User: A proline stands in a loop between helical stretches of my target, a nucleotidyltransferase domain protein from Bacillota. What does a nanobody need to fit the surface around it?

The target sequence is: MKNTELDYSELIDYLQVEKIIRYGTLSTQTSDLDLVIISDDFESMFVHKRLSVTKKYLKGNRKLDLICLTNDEYRKLKRNPNSFSVNILIKGELLYERRI

The starting nanobody is: EVQLVESGGGLVQPGGSLRLSCAASGRISSIDFMAWYRQAPGKGRELVAGIATGGGAAYADSVKGRFTISRDNAKNTLYLQMNSLRPEDTAVYYCAAFDEDEEFDHITGTLAPKYWGQGTLVTVSS

Here is the predicted structure of the unmutated complex.
């Protein structure tokens, strides 16, 4: 577990999670924990289903702001970036990455 | 292969301005993002600003409102306009590029650039 504010162990047991990336402000603490979760298991789910499933298996002390993407959606974000996606890609902190 | 060459560093007084340039050459079609980093004496490299090919930009809080990153795609050149310079901006400034093959630094957890320039020194001193 990378820090005590977020426990993603149940989520990675339940879904094939490729990456978990923390994003948001790099210089200030906030009450929200902003996350990008990448999994192809989201391909069969509408957005609100992705959020409800992911929130069910994440435990933490802070309010979660989640963006749930498939690998293909993440790749498209990288190739057609805007200021939001640039913040994720350049300033984001990798919390989890599936190896192998 | 991508080569990055910085220029435009120098000595400037507090409150002054400088414009840094970074010429990119080689296999530049594979580059997704470019950025400026800086390294002050005795410190690690830190992100200053980044820009995507499509023009979206992000800034470190310490430079927001004072620095502007831009890119001229026709010239394959990255710029950093630095205004209202302060002594704490003194550093070697590095141009960096990220390609499609993501690499995260295992210590910091942040996305690591694939390519680096040689650096250009900016000194802000009265």
């Amino acid at each position: 577990m990378k820090n005590t504010e977020l426990d993603y162990s149940e989520l990675i047991d339940y879904l094939q999670v490729e990456k978990i990336i923390r994003y948001g402000t790099l210089s200030t603490q906030t009450s929200d924990l902003d996350l990008v979760i990448i999994s192809d298991d989201f391909e069969s789910m509408f957005v609100h289903k992705r959020l409800s499933v992911t929130k069910k298996y994440l435990k933490g002390n802070r309010k979660l702001d989640l963006i749930c993407l498939t690998n293909d959606e993440y790749r498209k974000l990288k190739r057609n970036p805007n200021s939001f996606s640039v913040n994720i890609l350049i300033k984001g902190e990798l919390l989890y990455e599936r190896r192998i | 292969e991508v080569q990055l060459v910085e220029s435009g560093g120098g000595l400037v007084q507090p409150g002054g301005s400088l414009r840094l340039s970074c010429a990119a050459s080689g296999r530049i079609s594979s580059i997704d993002f470019m950025a400026w980093y800086r390294q002050a004496p005795g410190k690690g490299r830190e992100l200053v600003a980044g820009i995507a090919t499509g023009g979206g930009a992000a800034y470190a809080d310490s430079v927001k409102g004072r620095f502007t990153i831009s890119r001229d795609n026709a010239k394959n050149t990255l710029y950093l306009q630095m205004n209202s310079l302060r002594p704490e901006d003194t550093a070697v400034y590095y141009c960096a590029a990220f390609d499609e093959d993501e690499e995260f630094d295992h210590i910091t957890g942040t996305l690591a650039p694939k390519y680096w320039g040689q650096g250009t020194l900016v000194t802000v001193s009265s």

Advisor: All the structures and binding effects here are a model's predictions, and none has been measured in an assay. Numbering runs sequentially along each chain, without an antibody scheme. The starting nanobody has no reliable placement on the target, and each variant is built on the current lead, the best design so far.

User: What does F33M do in CDR1?

Advisor: Computed binding goes up sharply, and this becomes the current lead. The nanobody now settles into a defined position, with its M33 against target P81, V86, L89 and I90. A flexible methionine probably follows this hydrophobic patch better than a rigid ring does.

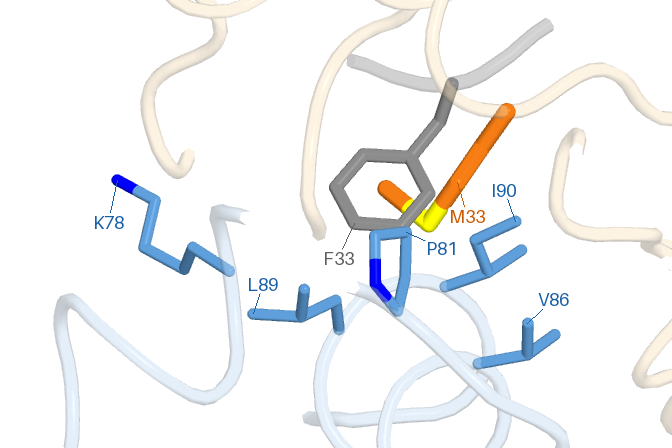
F33M near target K78, P81, V86, L89 and I90, with the old side chain gray, the new one orange and the target's residues blue. Here and below, any dashes link polar atoms that lie close in one sampled model; some don't hold up in repeat predictions, and the text doesn't count them.

User: And A52T in CDR2?

Advisor: It is predicted to destabilize the complex severely, so alanine stays. Binder A52 rests against target P81 and N82, whereas the threonine variant has no dependable docking. The branched side chain may be too large for the space beside that loop.

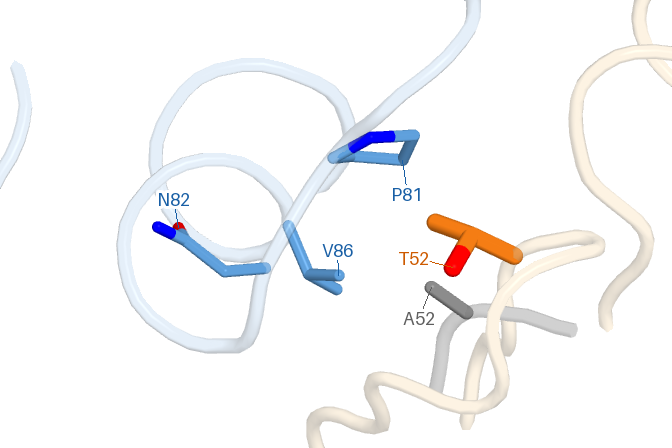
A52T beside target P81, N82 and V86.

User: What about T110Y in CDR3?

Advisor: It comes out ahead in the prediction and is carried forward. Threonine only grazes target G92, while tyrosine lies against G92 and E93. Glycine leaves its backbone exposed, which plausibly gives a flat ring somewhere to rest.

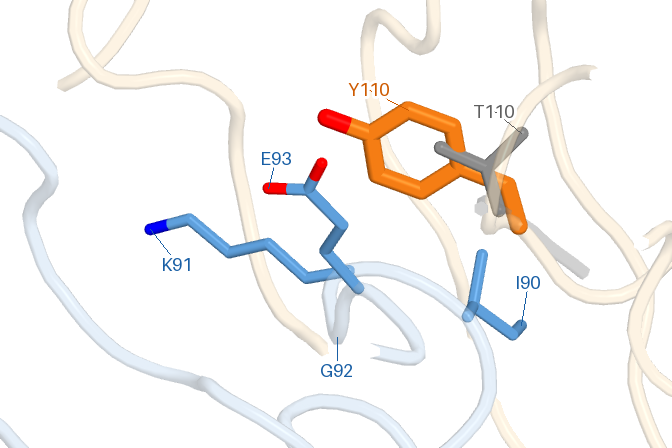
T110Y with target I90, K91, G92 and E93.

User: What happens with M33F, now that Y110 is in the binder?

Advisor: Computed binding goes down, and the current lead keeps M33. Phenylalanine retains target L89 and I90 but gives up P81 and V86. Binder D32, A52 and E102 also lose contacts around the proline loop, although F104 and Y110 gain some elsewhere. Methionine seems better able to span the whole patch.

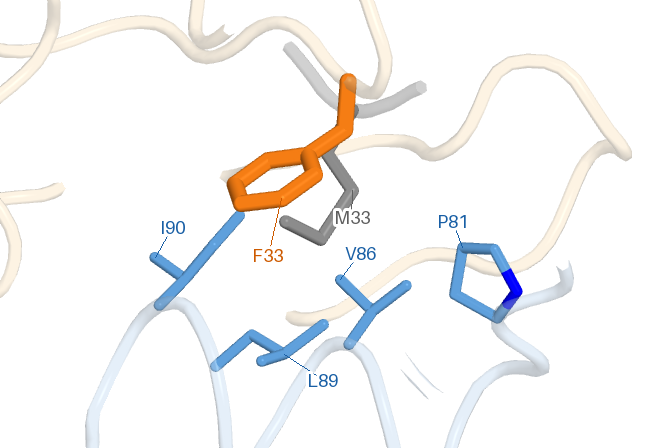
M33F among target P81, V86, L89 and I90.

User: How does A58Y in CDR2 fare?

Advisor: It comes out far behind in the prediction and is dropped. Alanine sits against target V86 and N87, and with tyrosine the nanobody can no longer be placed with confidence. A large ring likely crowds this helix.

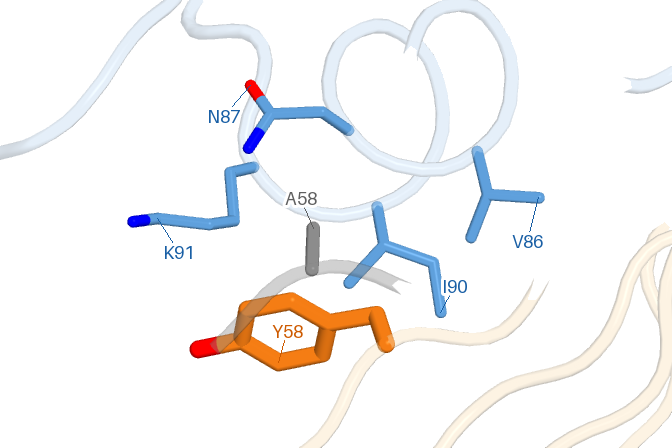
A58Y next to target V86, N87, I90 and K91.

User: What does D32N do in CDR1?

Advisor: This swap is predicted to stabilize the complex and joins the current lead. Asparagine keeps aspartate's contact with target P81 and adds a hydrogen bond to the backbone of target K78. A neutral side chain may sit more comfortably there, since backbone carbonyl oxygens are poor partners for a negative charge.

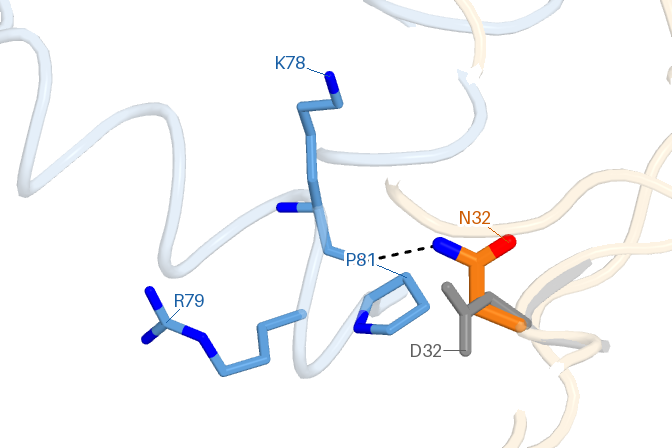
D32N alongside target K78, R79 and P81.

User: And G50L in CDR2?

Advisor: Computed binding falls steeply, so glycine remains. Leucine presses against target V86 and I90, which glycine only brushes, and binder residues 53 to 55 gain hydrogen bonds to the proline loop. However, binder M33 loses target V86, and framework L47 loses target I90 and K91. The added bulk appears to push its neighbours off the helix.

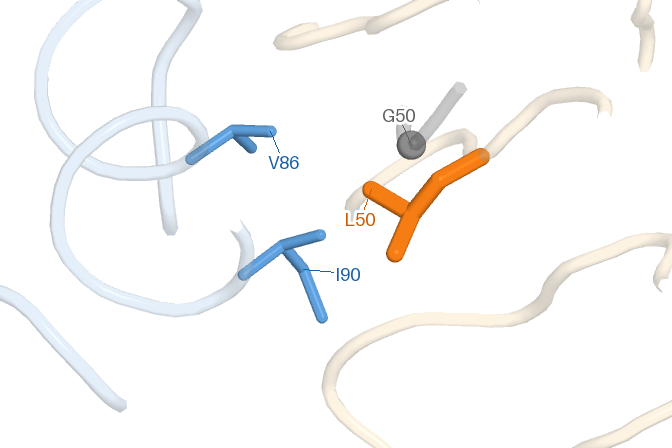
G50L facing target V86 and I90.

User: What comes of D101E in CDR3?

Advisor: Computed binding is essentially unchanged, and the current lead keeps D101. Either acid makes only glancing contact with target K78, so the extra length seems to offer little. A new contact between binder A58 and target K91 brings no clear benefit.

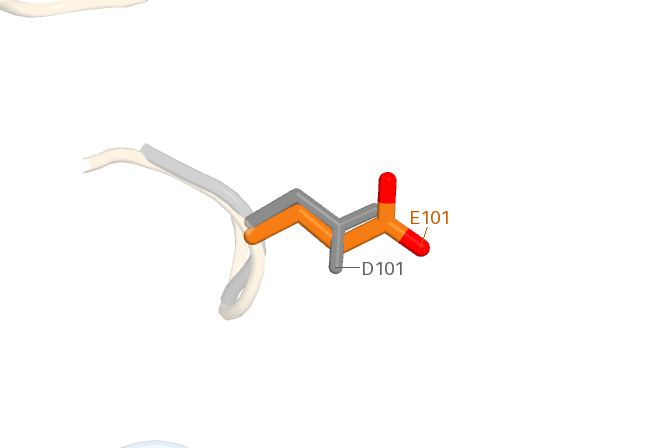
D101E, with no target residue near enough to draw.

User: How about G56N in CDR2?

Advisor: It is predicted to destabilize the complex and is left out. Glycine skims target S83 and V86, while asparagine leans on N82 and S83. Meanwhile, binder M33 loses target V86 and binder A52 loses target N82. Asparagine may unsettle the nearby packing, though the cause is uncertain.

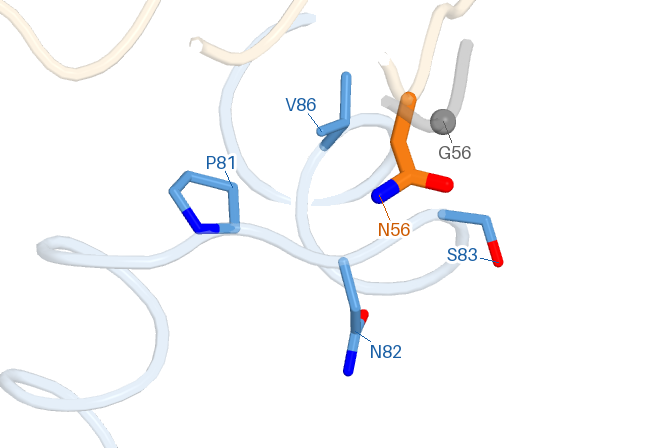
G56N near target P81, N82, S83 and V86.

User: What does E102S do in CDR3?

Advisor: Computed binding goes up, making this variant the current lead. Both residues hydrogen-bond to target K78 through their backbone, so that contact does not explain the gain. Elsewhere, binder A58 trades target V86 for K91, and binder H106 reaches target L94. Binder D61 loses its salt bridge to target K91, and binder F104 leaves target L89. The benefit may be indirect.

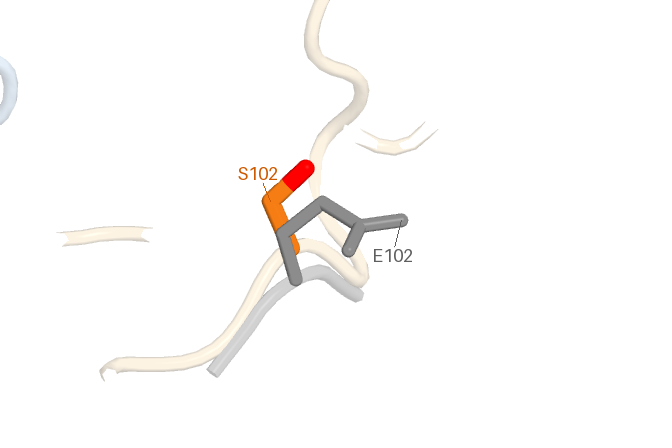
E102S, with no target residue within drawing range.

User: And G56P?

Advisor: It comes out level in the prediction, so G56 stays. Proline replaces glycine's light touches with packing against target N82 and S83, while binder L47 loses target K91. Asparagine meets the same loop residues and does worse, so those contacts alone cannot decide the outcome.

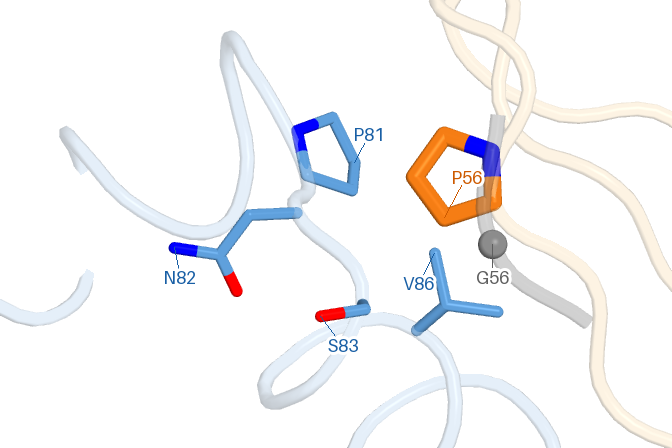
G56P beside target P81, N82, S83 and V86.

User: What about N32I?

Advisor: Computed binding holds about steady, and N32 is retained. Isoleucine cannot make asparagine's hydrogen bond, but it nestles against target K78 and P81. Binder Y110 gains target K91, while binder M33 loses target I90 and binder L47 loses K91. The hydrogen bond looks replaceable, and being uncharged may matter more here.

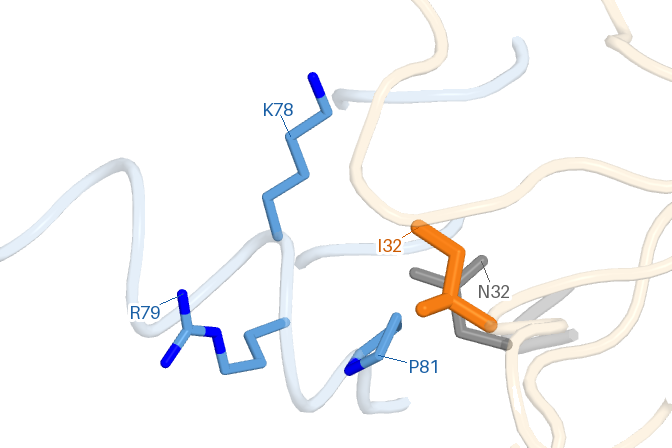
N32I with target K78, R79 and P81.

User: How does G109Q in CDR3 fare?

Advisor: The predicted stability of the complex hardly moves, and the current lead stands. Glycine and glutamine make the same backbone-to-backbone hydrogen bond with target L94, which needs no side chain. Added contacts from binder A52 to target V86 and from binder Y110 to target K91 make no evident difference.

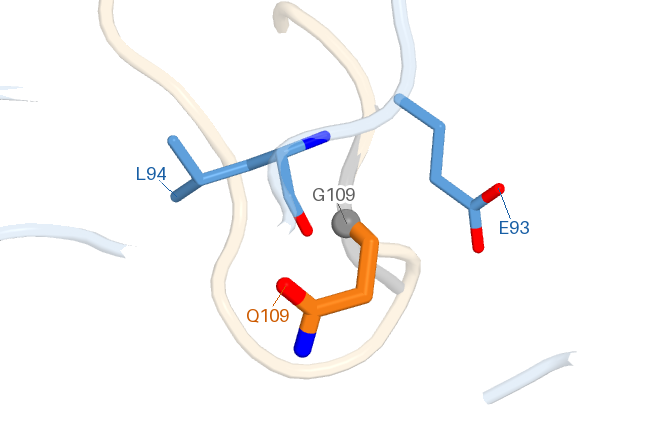
G109Q next to target E93 and L94.

User: What happens with A58F?

Advisor: It comes out behind in the prediction, so A58 stays. Alanine now touches target N87 and K91, whereas phenylalanine covers V86, I90 and K91. Binder Y110 gains contact with K91, but binder Y59 loses its backbone hydrogen bond to that lysine. Together with the tyrosine variant, this suggests too little room for a ring.

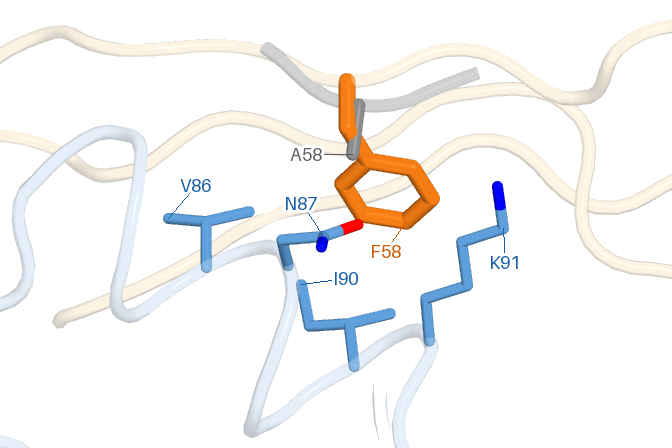
A58F among target V86, N87, I90 and K91.

User: And G109V?

Advisor: Computed binding stays about the same, and the swap is not kept. Valine preserves the backbone bond to target L94 and adds contact with E93. Binder Y110 also touches target K91 and hydrogen-bonds to E93. As with glutamine, the backbone pairing seems to count for more than the side chain.

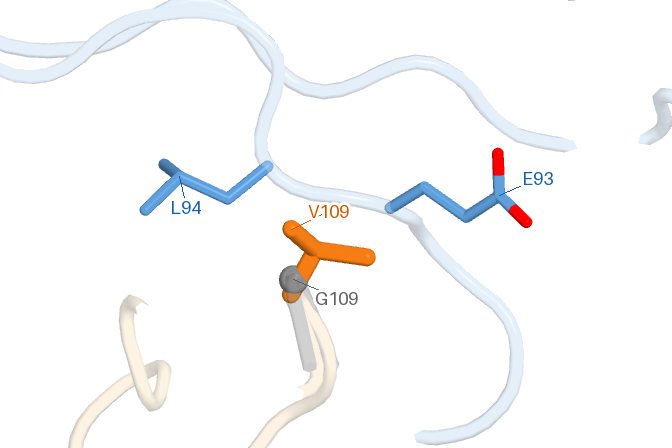
G109V alongside target E93 and L94.

User: What does Y59V do in CDR2?

Advisor: It roughly ties with the current lead in the prediction, so Y59 remains. Either residue reaches target K91 through a backbone hydrogen bond, which probably explains why the ring is dispensable. Binder F104 regains target L89 without a clear effect.

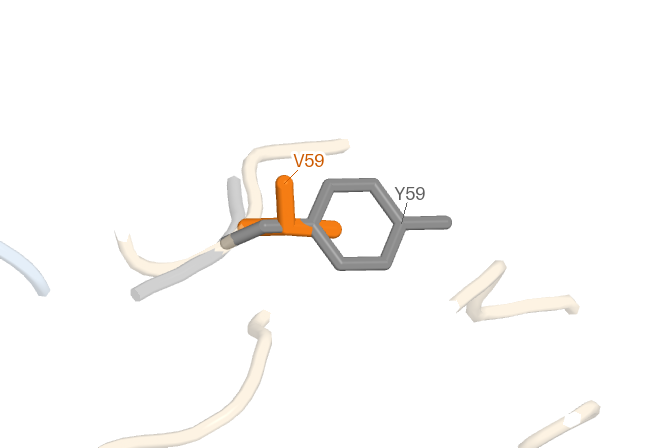
Y59V, with no target residue close enough to show.

User: Which design is best overall?

Advisor: The variant carrying D32N/F33M/E102S/T110Y comes out far ahead of the start in the prediction, with a confidently modelled interface.

Its sequence is: EVQLVESGGGLVQPGGSLRLSCAASGRISSINMMAWYRQAPGKGRELVAGIATGGGAAYADSVKGRFTISRDNAKNTLYLQMNSLRPEDTAVYYCAAFDEDSEFDHITGYLAPKYWGQGTLVTVSS

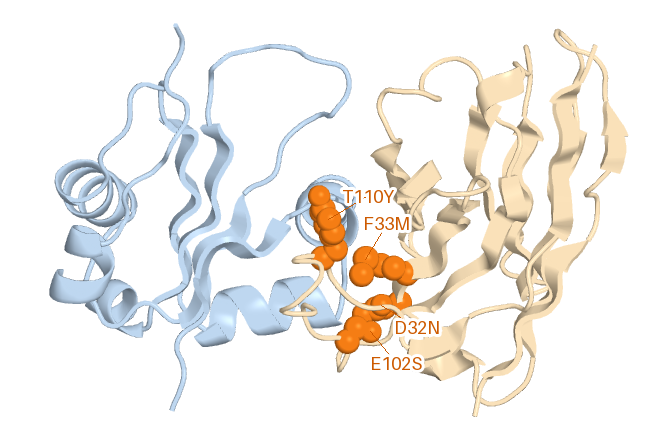
The whole final complex, with the target pale blue, the binder pale orange and the side chains that differ from the start as orange spheres.

User: So what does this target want from a binder?

Advisor: The predictions favor a well-fitted hydrophobic cover for target P81, L89 and I90. Methionine suits binder position 33 better than phenylalanine, and binder L47, F98 and L111 complete that cover. They also favor a neutral residue at binder 32, either asparagine or isoleucine, tyrosine over threonine at 110, and serine over glutamate at 102.

In the modelled interface, CDR3 supplies salt bridges from E100 to target R79 and from E103 to target K78. Binder F104 lies against target I21 and L94, and binder H106 hydrogen-bonds to target E97 and R99. No variant tests these side chains, so their individual worth is unknown. Binder positions 59 and 109 hydrogen-bond through their backbones and tolerate the replacements tried.

Where CDR2 meets the proline loop and the following helix, the predictions favor small residues: glycine at binder 50, alanine at 52 and 58, and glycine or proline over asparagine at 56. Avoid leucine at 50, threonine at 52 and aromatic rings at 58, where extra bulk lowers computed binding even when it makes new contacts.